Student: The target is a bacterial 3-hydroxyisobutyrate dehydrogenase-like NAD-binding domain-containing protein: MISCTFLGENIVHIGDNGAGQIAKTCNQVLVSQTIAAVGEALLLAKAAGVDPANVRKALLGGFAGSRILEIHGQRMLNHDFQPGFKTKLHHKDMRIAMQTAHELGLALPGAALATQYLNALMGTGQGELDSAAIVLTQERTSDVHLNK

The starting antibody Fv is: VH: EVKLHQSGAELVNPGASVKISCKAPGYPYSEFDIEWVKQRPGHGLEWIGEINVLFGITNYNEKFKDKATFTADTSSNTAYMQLSSLTSDDSAVYYCAKDDGEYWGQGTTVTVSS VL: DIELTQSPSSMYASLGERVTITCKASQDIKKDLNWFQQKPGKSPKTLIYHASTLKDGVPSRFSGSGSGQDYSLIISSLEFEDMGIYYCLQTFNFPWTFGGGTKLELK

Predicted structure:
Amino acid sequence: MISCTFLGENIVHIGDNGAGQIAKTCNQVLVSQTIAAVGEALLLAKAAGVDPANVRKALLGGFAGSRILEIHGQRMLNHDFQPGFKTKLHHKDMRIAMQTAHELGLALPGAALATQYLNALMGTGQGELDSAAIVLTQERTSDVHLNK
Amino acid sequence: EVKLHQSGAELVNPGASVKISCKAPGYPYSEFDIEWVKQRPGHGLEWIGEINVLFGITNYNEKFKDKATFTADTSSNTAYMQLSSLTSDDSAVYYCAKDDGEYWGQGTTVTVSS
Amino acid sequence: DIELTQSPSSMYASLGERVTITCKASQDIKKDLNWFQQKPGKSPKTLIYHASTLKDGVPSRFSGSGSGQDYSLIISSLEFEDMGIYYCLQTFNFPWTFGGGTKLELK
């Protein structure tokens, strides 16, 4: 698809099926980065001695609120990474996103960073966990843990 | 083990509609994709499309976009597929699948009377 | 659409034999290929995902290999319970597509 986007014949492959797959890819780009941002925000609260659960509740009422802060944020607080959406599936979707960006000459630095968190989970054998498990990589990096 | 439970067999008249359910385990408001697959003897297996149960994002195989409509109930982790304007070509076993086809439901047989 | 060509369409083998089933994709699918077994009147049972990863609970006599366009399912020592139809499925690009199936029967 992407390698042929500007070559006439392959423009035909961007029909409804192609557009649908791009839309899914865009969703996974947003969801992965939002999960990572939620993880960092909750860890910041924890490290500063503020209850992350209260911070999550306060933020849900404002412009920082999201379905991801609501659902995945709660999973992080509970340290409950039973899937949901498995890390290995999110990892596949981000591989596709990064390949698509490469072929288009499109810079996605935030997606690249989110992909590194997923790479770390895959490399440590945690692909069966919910993608909220991104916070586990962040916890290990600074030795700050939401469940302690 | 993940167990996907589908609704029971349907015998329906031509021109009618049918709605098939697929319930996944887990807490309410779980995020996951459900795939829908058609199987007929002599025609192999065909992917109808998918729905993300939490976000409601759908992708349809072009062949089925005017035949199938996906919905979901996020509180019960249940996906639905409605098949409309039924003909004998729609008589098949329909499966739901989860996690890129790693888990499959037991199947729902739809028979369209002639 | 990505075509999957599965070979053979049917075969006979004896207990204890090594069985190999192949699946060729019409383009590189980056190992996004699953293998599943289906017995008559039953739902599919996934054996292998991502070309070579064995699903939990599947006997270790099953294995998968391949990359690019060429993939194989191997049963190292055939058991009676392995009878059925085997399919490959690509999940690389929409629409998902299936191989034509390989019916495996015991001699």
């Amino acid at each position: 698809m992407i390698s042929c986007t500007f070559l006439g014949e392959n423009i035909v492959h961007i029909g409804d099926n192609g557009a649908g797959q791009i839309a899914k890819t865009c969703n996974q780009v947003l969801v992965s980065q939002t999960i990572a941002a939620v993880g960092e925000a909750l860890l910041l609260a924890k490290a500063a001695g503020v209850d992350p659960a209260n911070v999550r509740k306060a933020l849900l009422g404002g412009f920082a609120g999201s379905r991801i802060l609501e659902i995945h944020g709660q999973r992080m607080l509970n340290h409950d990474f039973q899937p949901g959406f498995k890390t290995k599936l999110h990892h596949k979707d981000m591989r596709i996103a990064m390949q698509t960006a490469h072929e288009l000459g499109l810079a996605l630095p935030g997606a690249a960073l989110a992909t590194q968190y997923l790479n770390a989970l895959m490399g440590t054998g945690q692909g069966e966990l919910d993608s909220a498990a991104i916070v586990l990589t962040q916890e290990r990096t600074s030795d700050v843990h939401l469940n302690k | 083990e993940v167990k996907l439970h589908q609704s029971g067999a349907e015998l329906v008249n031509p021109g009618a509609s049918v709605k098939i359910s697929c319930k996944a385990p887990g807490y309410p408001y779980s995020e996951f994709d459900i795939e829908w697959v058609k199987q007929r003897p002599g025609h192999g297996l065909e992917w109808i499309g998918e729905i993300n149960v939490l976000f409601g994002i759908t992708n349809y195989n072009e062949k089925f976009k005017d035949k199938a409509t996906f919905t979901a109930d996020t509180s019960s982790n249940t996906a639905y597929m409605q098949l409309s304007s039924l003909t004998s070509d729609d008589s098949a076993v329909y499966y739901c699948a989860k996690d890129d086809g790693e888990y499959w439901g037991q199947g729902t047989t739809v028979t369209v009377s002639s | 659409d990505i075509e999957l060509t599965q070979s053979p369409s049917s075969m006979y083998a004896s207990l204890g034999e090594r069985v190999t089933i192949t699946c060729k994709a019409s383009q590189d699918i980056k190992k996004d290929l699953n293998w599943f077994q289906q017995k008559p009147g039953k739902s599919p049972k996934t054996l292998i995902y991502h070309a070579s990863t064995l699903k939990d609970g599947v006997p270790s006599r099953f294995s998968g290999s391949g990359s690019g366009q060429d993939y194989s399912l191997i049963i190292s020592s055939l058991e009676f319970e392995d009878m059925g139809i085997y399919y490959c499925l690509q999940t690389f690009n929409f629409p998902w597509t299936f191989g034509g199936g390989t019916k495996l029967e015991l001699k």

How does it sit?

Tutor: Acidic VH residues meet target Lys24, Lys86, Lys88 and Lys92, VH Phe55 rests against target Val31 and Ile68, and CDR-L3 reaches target Gln21. Numbering is sequential along each chain, and residues without VH or VL are the target's. All structures and binding effects here are computed and would need experiments to confirm them.

Student: What does VH Glu50Ile/Leu54Thr/Asp100Glu do? VH Glu50 pairs with Lys24, VH Leu54 touches Arg67, and VH Asp100 meets Leu89 and Lys92.

Tutor: The candidate is level with the start by the score. In a shifted pose, the first two positions lose contact, while VH Glu100 keeps the Lys92 salt bridge. New contacts from VH Tyr27 may offset the losses.

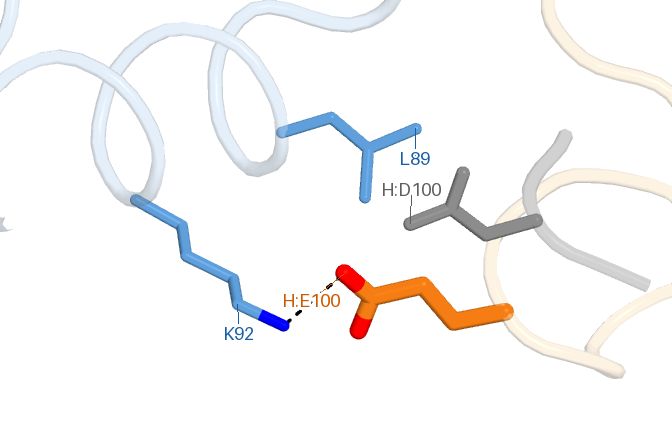
VH Asp100Glu beside Leu89 and Lys92, with the old side chain gray, the new one orange and target residues blue. Throughout, dashed lines are the polar contacts of just the one model drawn; only those that persist from model to model count as bonds in the text.

Student: And VH Glu102Tyr with VL Asp32Glu/Tyr49Trp? The originals bridge to Lys86 and Lys88, bridge to Arg95, and hydrogen-bond to Lys88 and Glu128, respectively.

Tutor: By the score, it is inferior. VL Glu32 still pairs with Arg95, but the new rings only lean on lysines, probably a poor exchange for salt bridges and hydrogen bonds.

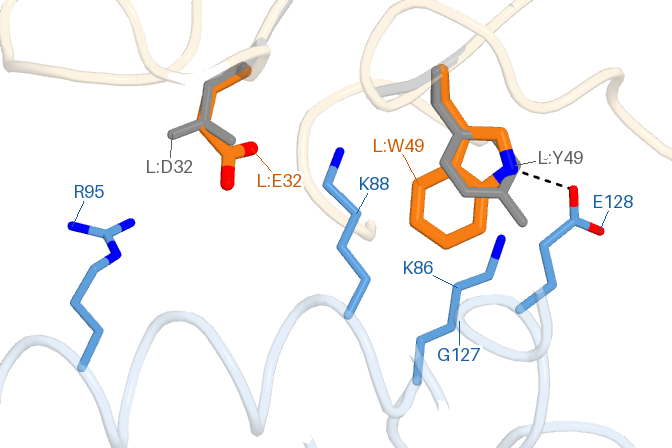
VL Tyr49Trp and Asp32Glu near Lys86, Lys88, Arg95 and Glu128, with the old binder laid onto the new pose.

Student: What about VH Asp100Ser with VL Tyr49Val, at the Lys92 bridge and the bonds to Lys88 and Glu128?

Tutor: That pair is inferior by the score. Serine only grazes Leu89 and valine reaches nothing. Either loss of polar contacts could be responsible.

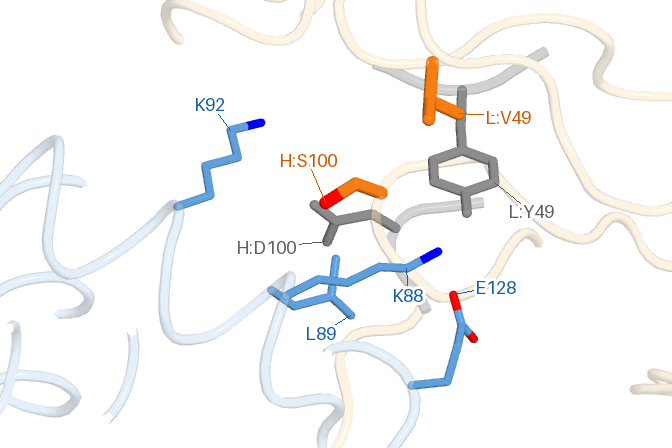
VH Asp100Ser and VL Tyr49Val near Lys88, Leu89, Lys92 and Glu128.

Student: How about VH Leu54Gln with VL Thr91Trp? The leucine touches Arg67, and the threonine hydrogen-bonds to Lys92.

Tutor: The score rates it inferior. Glutamine hardly reaches Arg67, and tryptophan lies against Lys92 without bonding. Its bulk may drive the pose shift, which separates VH Glu31 from Phe85.

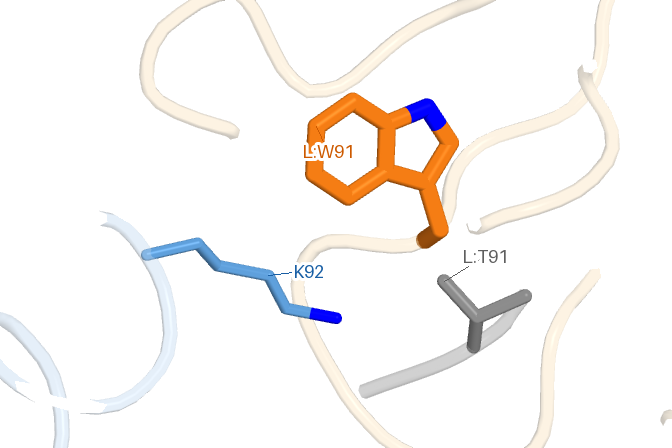
VL Thr91Trp beside Lys92.

Student: What of VH Asp100Gly alone, where aspartate meets Leu89 and Lys92?

Tutor: It is far inferior by the score, and no reliable pose emerges. Losing the charge probably matters, and since the serine candidate falls less, glycine may also loosen the loop.

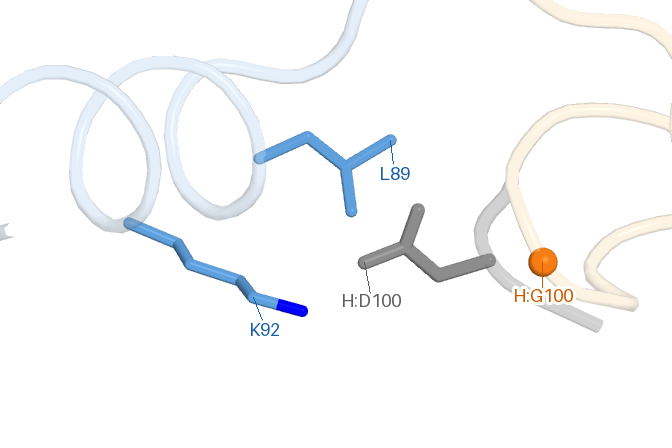
VH Asp100Gly with Leu89 and Lys92.

Student: And VH Glu102Tyr alone, at the bridges to Lys86 and Lys88?

Tutor: This is far inferior by the score, with no trustworthy placement. The carboxylate seems important between those lysines, despite nearby Glu128. The contacts don't explain why this replacement costs less alongside the earlier VL changes.

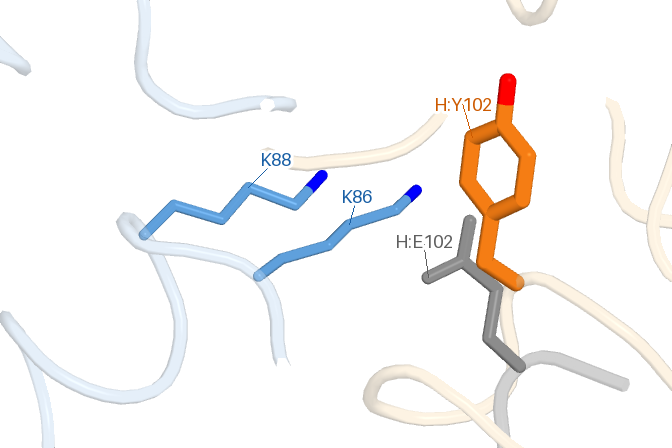
VH Glu102Tyr with Lys86 and Lys88.

Student: What happens with VH Thr58Ile and VL Lys30Gln? The threonine has no lasting contact, and the lysine brushes Arg95 and Gln99.

Tutor: The candidate is superior by the score and becomes the baseline. The pose shifts, and VH Ile58 rests on Cys4 with a hydrogen bond between their backbones. VL Gln30 bonds to Arg95 and Gln99, plausibly helped by shedding a positive charge beside arginine. Either replacement could account for the gain.

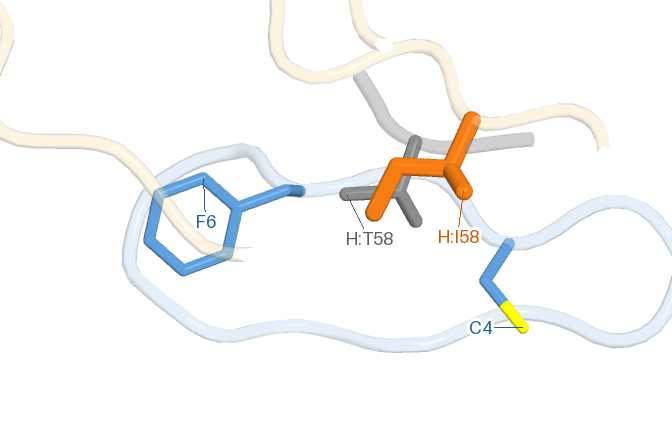
VH Thr58Ile near Cys4 and Phe6.

Student: And VH Gly56Ala/Tyr103Lys with VL Phe94Trp? These positions contact Phe6's backbone, Lys86, and Gly20, Gln21 and Lys24, respectively.

Tutor: The score is essentially unchanged, so the baseline stays. Alanine loses the backbone bond, and lysine puts like charge beside Lys86. Tryptophan reaches Ile96 in a shifted pose, which may compensate.

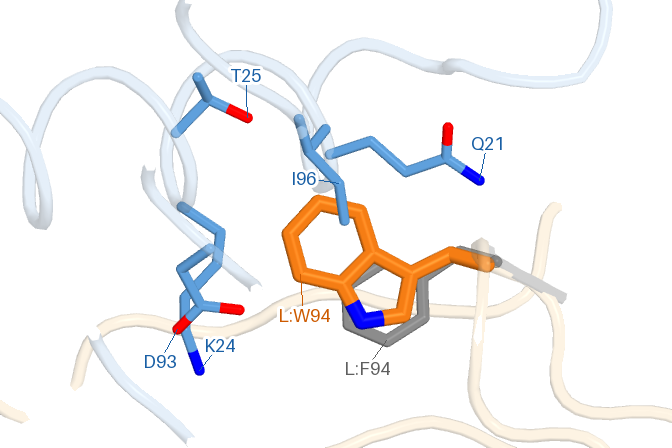
VL Phe94Trp near Gln21, Lys24 and Ile96, with the old binder laid onto the new pose.

Student: What about VL Phe92Leu? That ring only skims Gln21, Arg95 and Ile96.

Tutor: Superior by the score, it joins the baseline. Leucine nestles against Ile96, and its backbone bonds to Gln21. The smaller, branched side chain apparently fits this spot better.

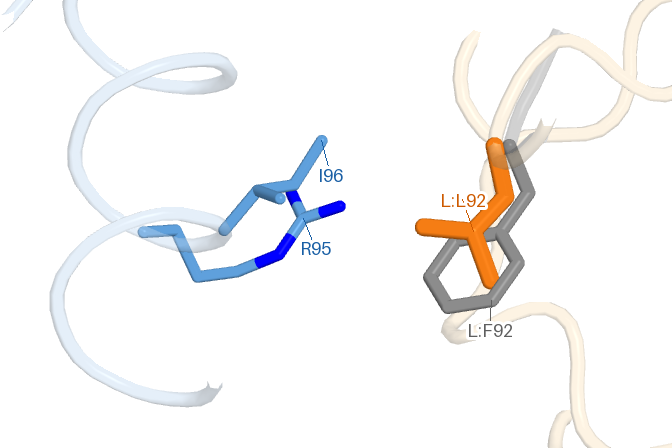
VL Phe92Leu beside Arg95 and Ile96.

Student: How does VL Asp32Thr/Pro95Ala fare? The aspartate touches Lys92 and pairs with Arg95, while the proline grazes Asn17.

Tutor: It comes out inferior by the score. Threonine cannot keep the salt bridge, and VL Leu92 and VL Phe94 lose their bonds to Gln21 as the pose moves. Proline may have been holding that loop in shape.

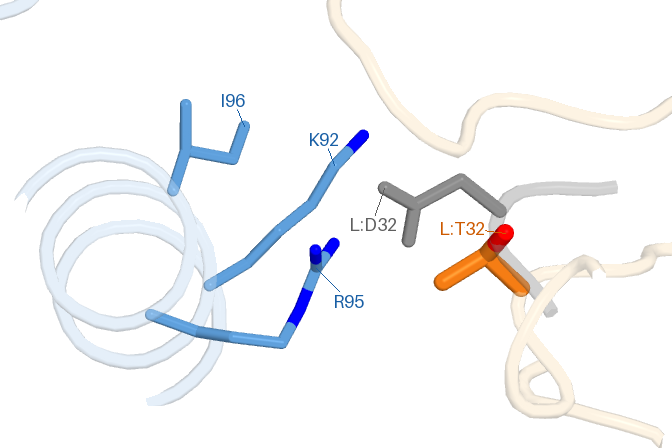
VL Asp32Thr near Lys92, Arg95 and Ile96.

Student: And VH Phe32Leu/Glu50Ser/Asp99Tyr? The phenylalanine skims Gly84 and Phe85, and the acids pair with Lys24 and Lys86, respectively.

Tutor: By the score, the baseline is superior. Leucine and serine make no lasting contact, and tyrosine lies against Lys86 and Leu89 without a charge. VH Asp33 also leaves Lys24, so the lost salt bridges together are a likely cause.

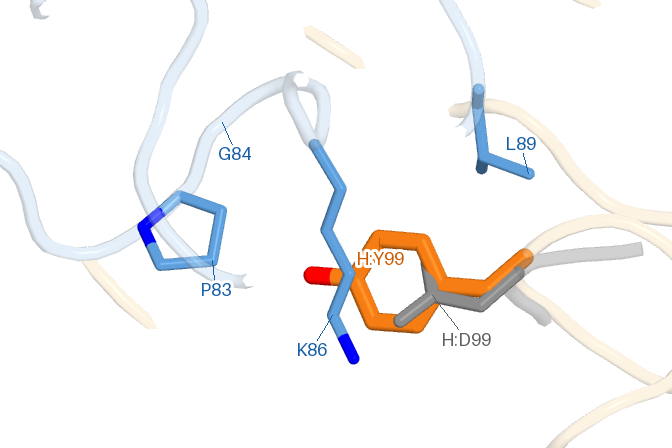
VH Asp99Tyr near Gly84, Lys86 and Leu89.

Student: What about VH Ser30Asp with VL Asp32Tyr/Phe94Asn? Serine grazes Gly84, aspartate pairs with Arg95, and phenylalanine covers Gln21 and Lys24.

Tutor: This candidate is inferior by the score. VH Asp30 gains a bridge to Arg75, but VL Tyr32 trades its bridge for a hydrogen bond. VL Asn94 keeps only Gln21, and VL Leu92 leaves Ile96. The VL losses probably outweigh the gain.

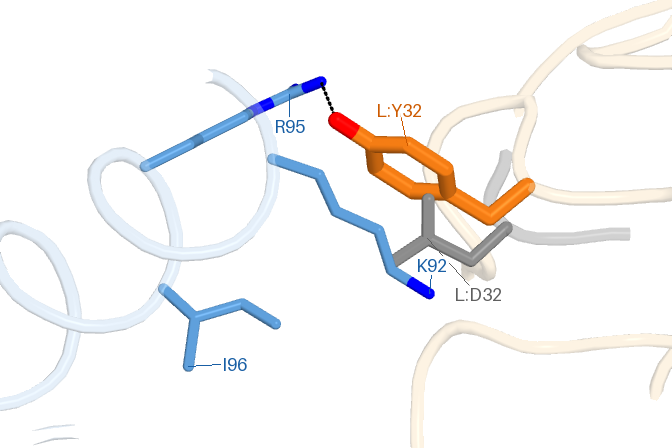
VL Asp32Tyr near Lys92, Arg95 and Ile96.

Student: And VH Tyr27Val, where the ring lies on Arg75 and Gly84?

Tutor: The score shows a tie, and the baseline stands. Valine scarcely reaches Arg75, while VH Leu54 picks up Ile71. The ring seems dispensable.

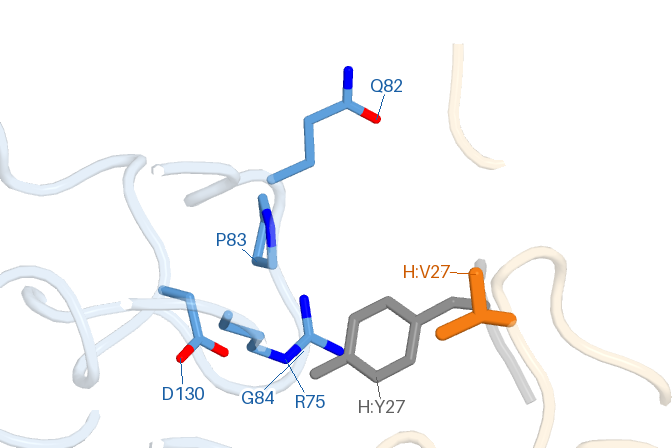
VH Tyr27Val near Arg75 and Gly84.

Student: What does VH Glu31Pro/Asn59Gly with VL Ile29Leu do? Glutamate rests on Phe85 with a backbone bond, asparagine touches Gly20, and isoleucine has no steady partner.

Tutor: It is superior by the score and is carried forward. Proline settles on Gly84, glycine grazes Gly20, and leucine stays off the target. VH Ile57 gains Ala23 and Lys24, and VH Glu62 bonds to Asn17. Glycine may allow a closer approach, but no replacement is isolated.

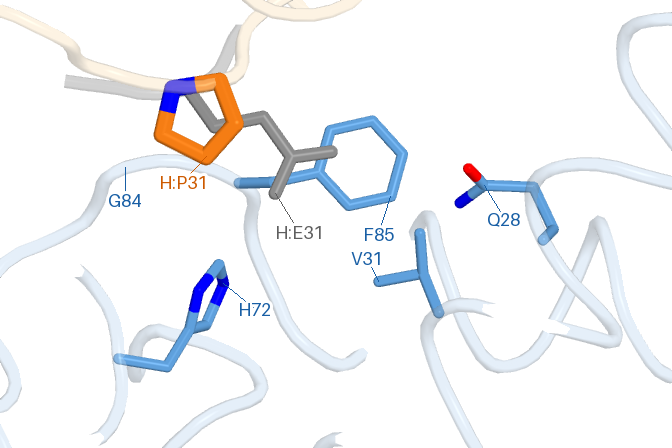
VH Glu31Pro near His72, Gly84 and Phe85.

Student: Which design is best overall?

Tutor: That one, far superior to the start by the score, with a confidently predicted interface. It carries VH Glu31Pro/Thr58Ile/Asn59Gly and VL Ile29Leu/Lys30Gln/Phe92Leu: VH: EVKLHQSGAELVNPGASVKISCKAPGYPYSPFDIEWVKQRPGHGLEWIGEINVLFGIIGYNEKFKDKATFTADTSSNTAYMQLSSLTSDDSAVYYCAKDDGEYWGQGTTVTVSS VL: DIELTQSPSSMYASLGERVTITCKASQDLQKDLNWFQQKPGKSPKTLIYHASTLKDGVPSRFSGSGSGQDYSLIISSLEFEDMGIYYCLQTLNFPWTFGGGTKLELK

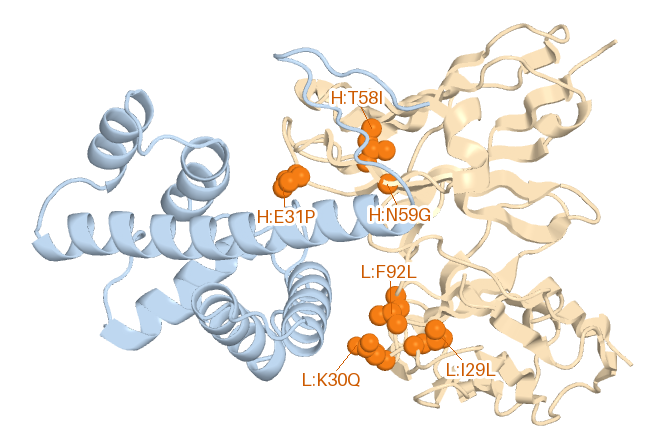
The final complex, with the target pale blue, the binder pale orange and side chains that differ from the start as orange spheres.

Student: So what does this target want?

Tutor: The predictions favor acids facing its basic residues, most clearly at VH 100 for Lys92 and VH 102 for Lys86 and Lys88. Evidence from combined replacements also supports acids at VH 99 and VL 32, and hydrogen bonding from VL Tyr49, VL Thr91 and VL Gln30.

For nonpolar contacts, they favor leucine at VL 92 against Ile96 and probably an aromatic at VL 94 over Gln21. In the final model, VH Phe55, VH Ile57 and VH Ile58 cover Val31 and Ile68, Ala23, and Ile11, respectively. They disfavor glycine at VH 100 and trading established salt bridges or hydrogen bonds for aromatic bulk.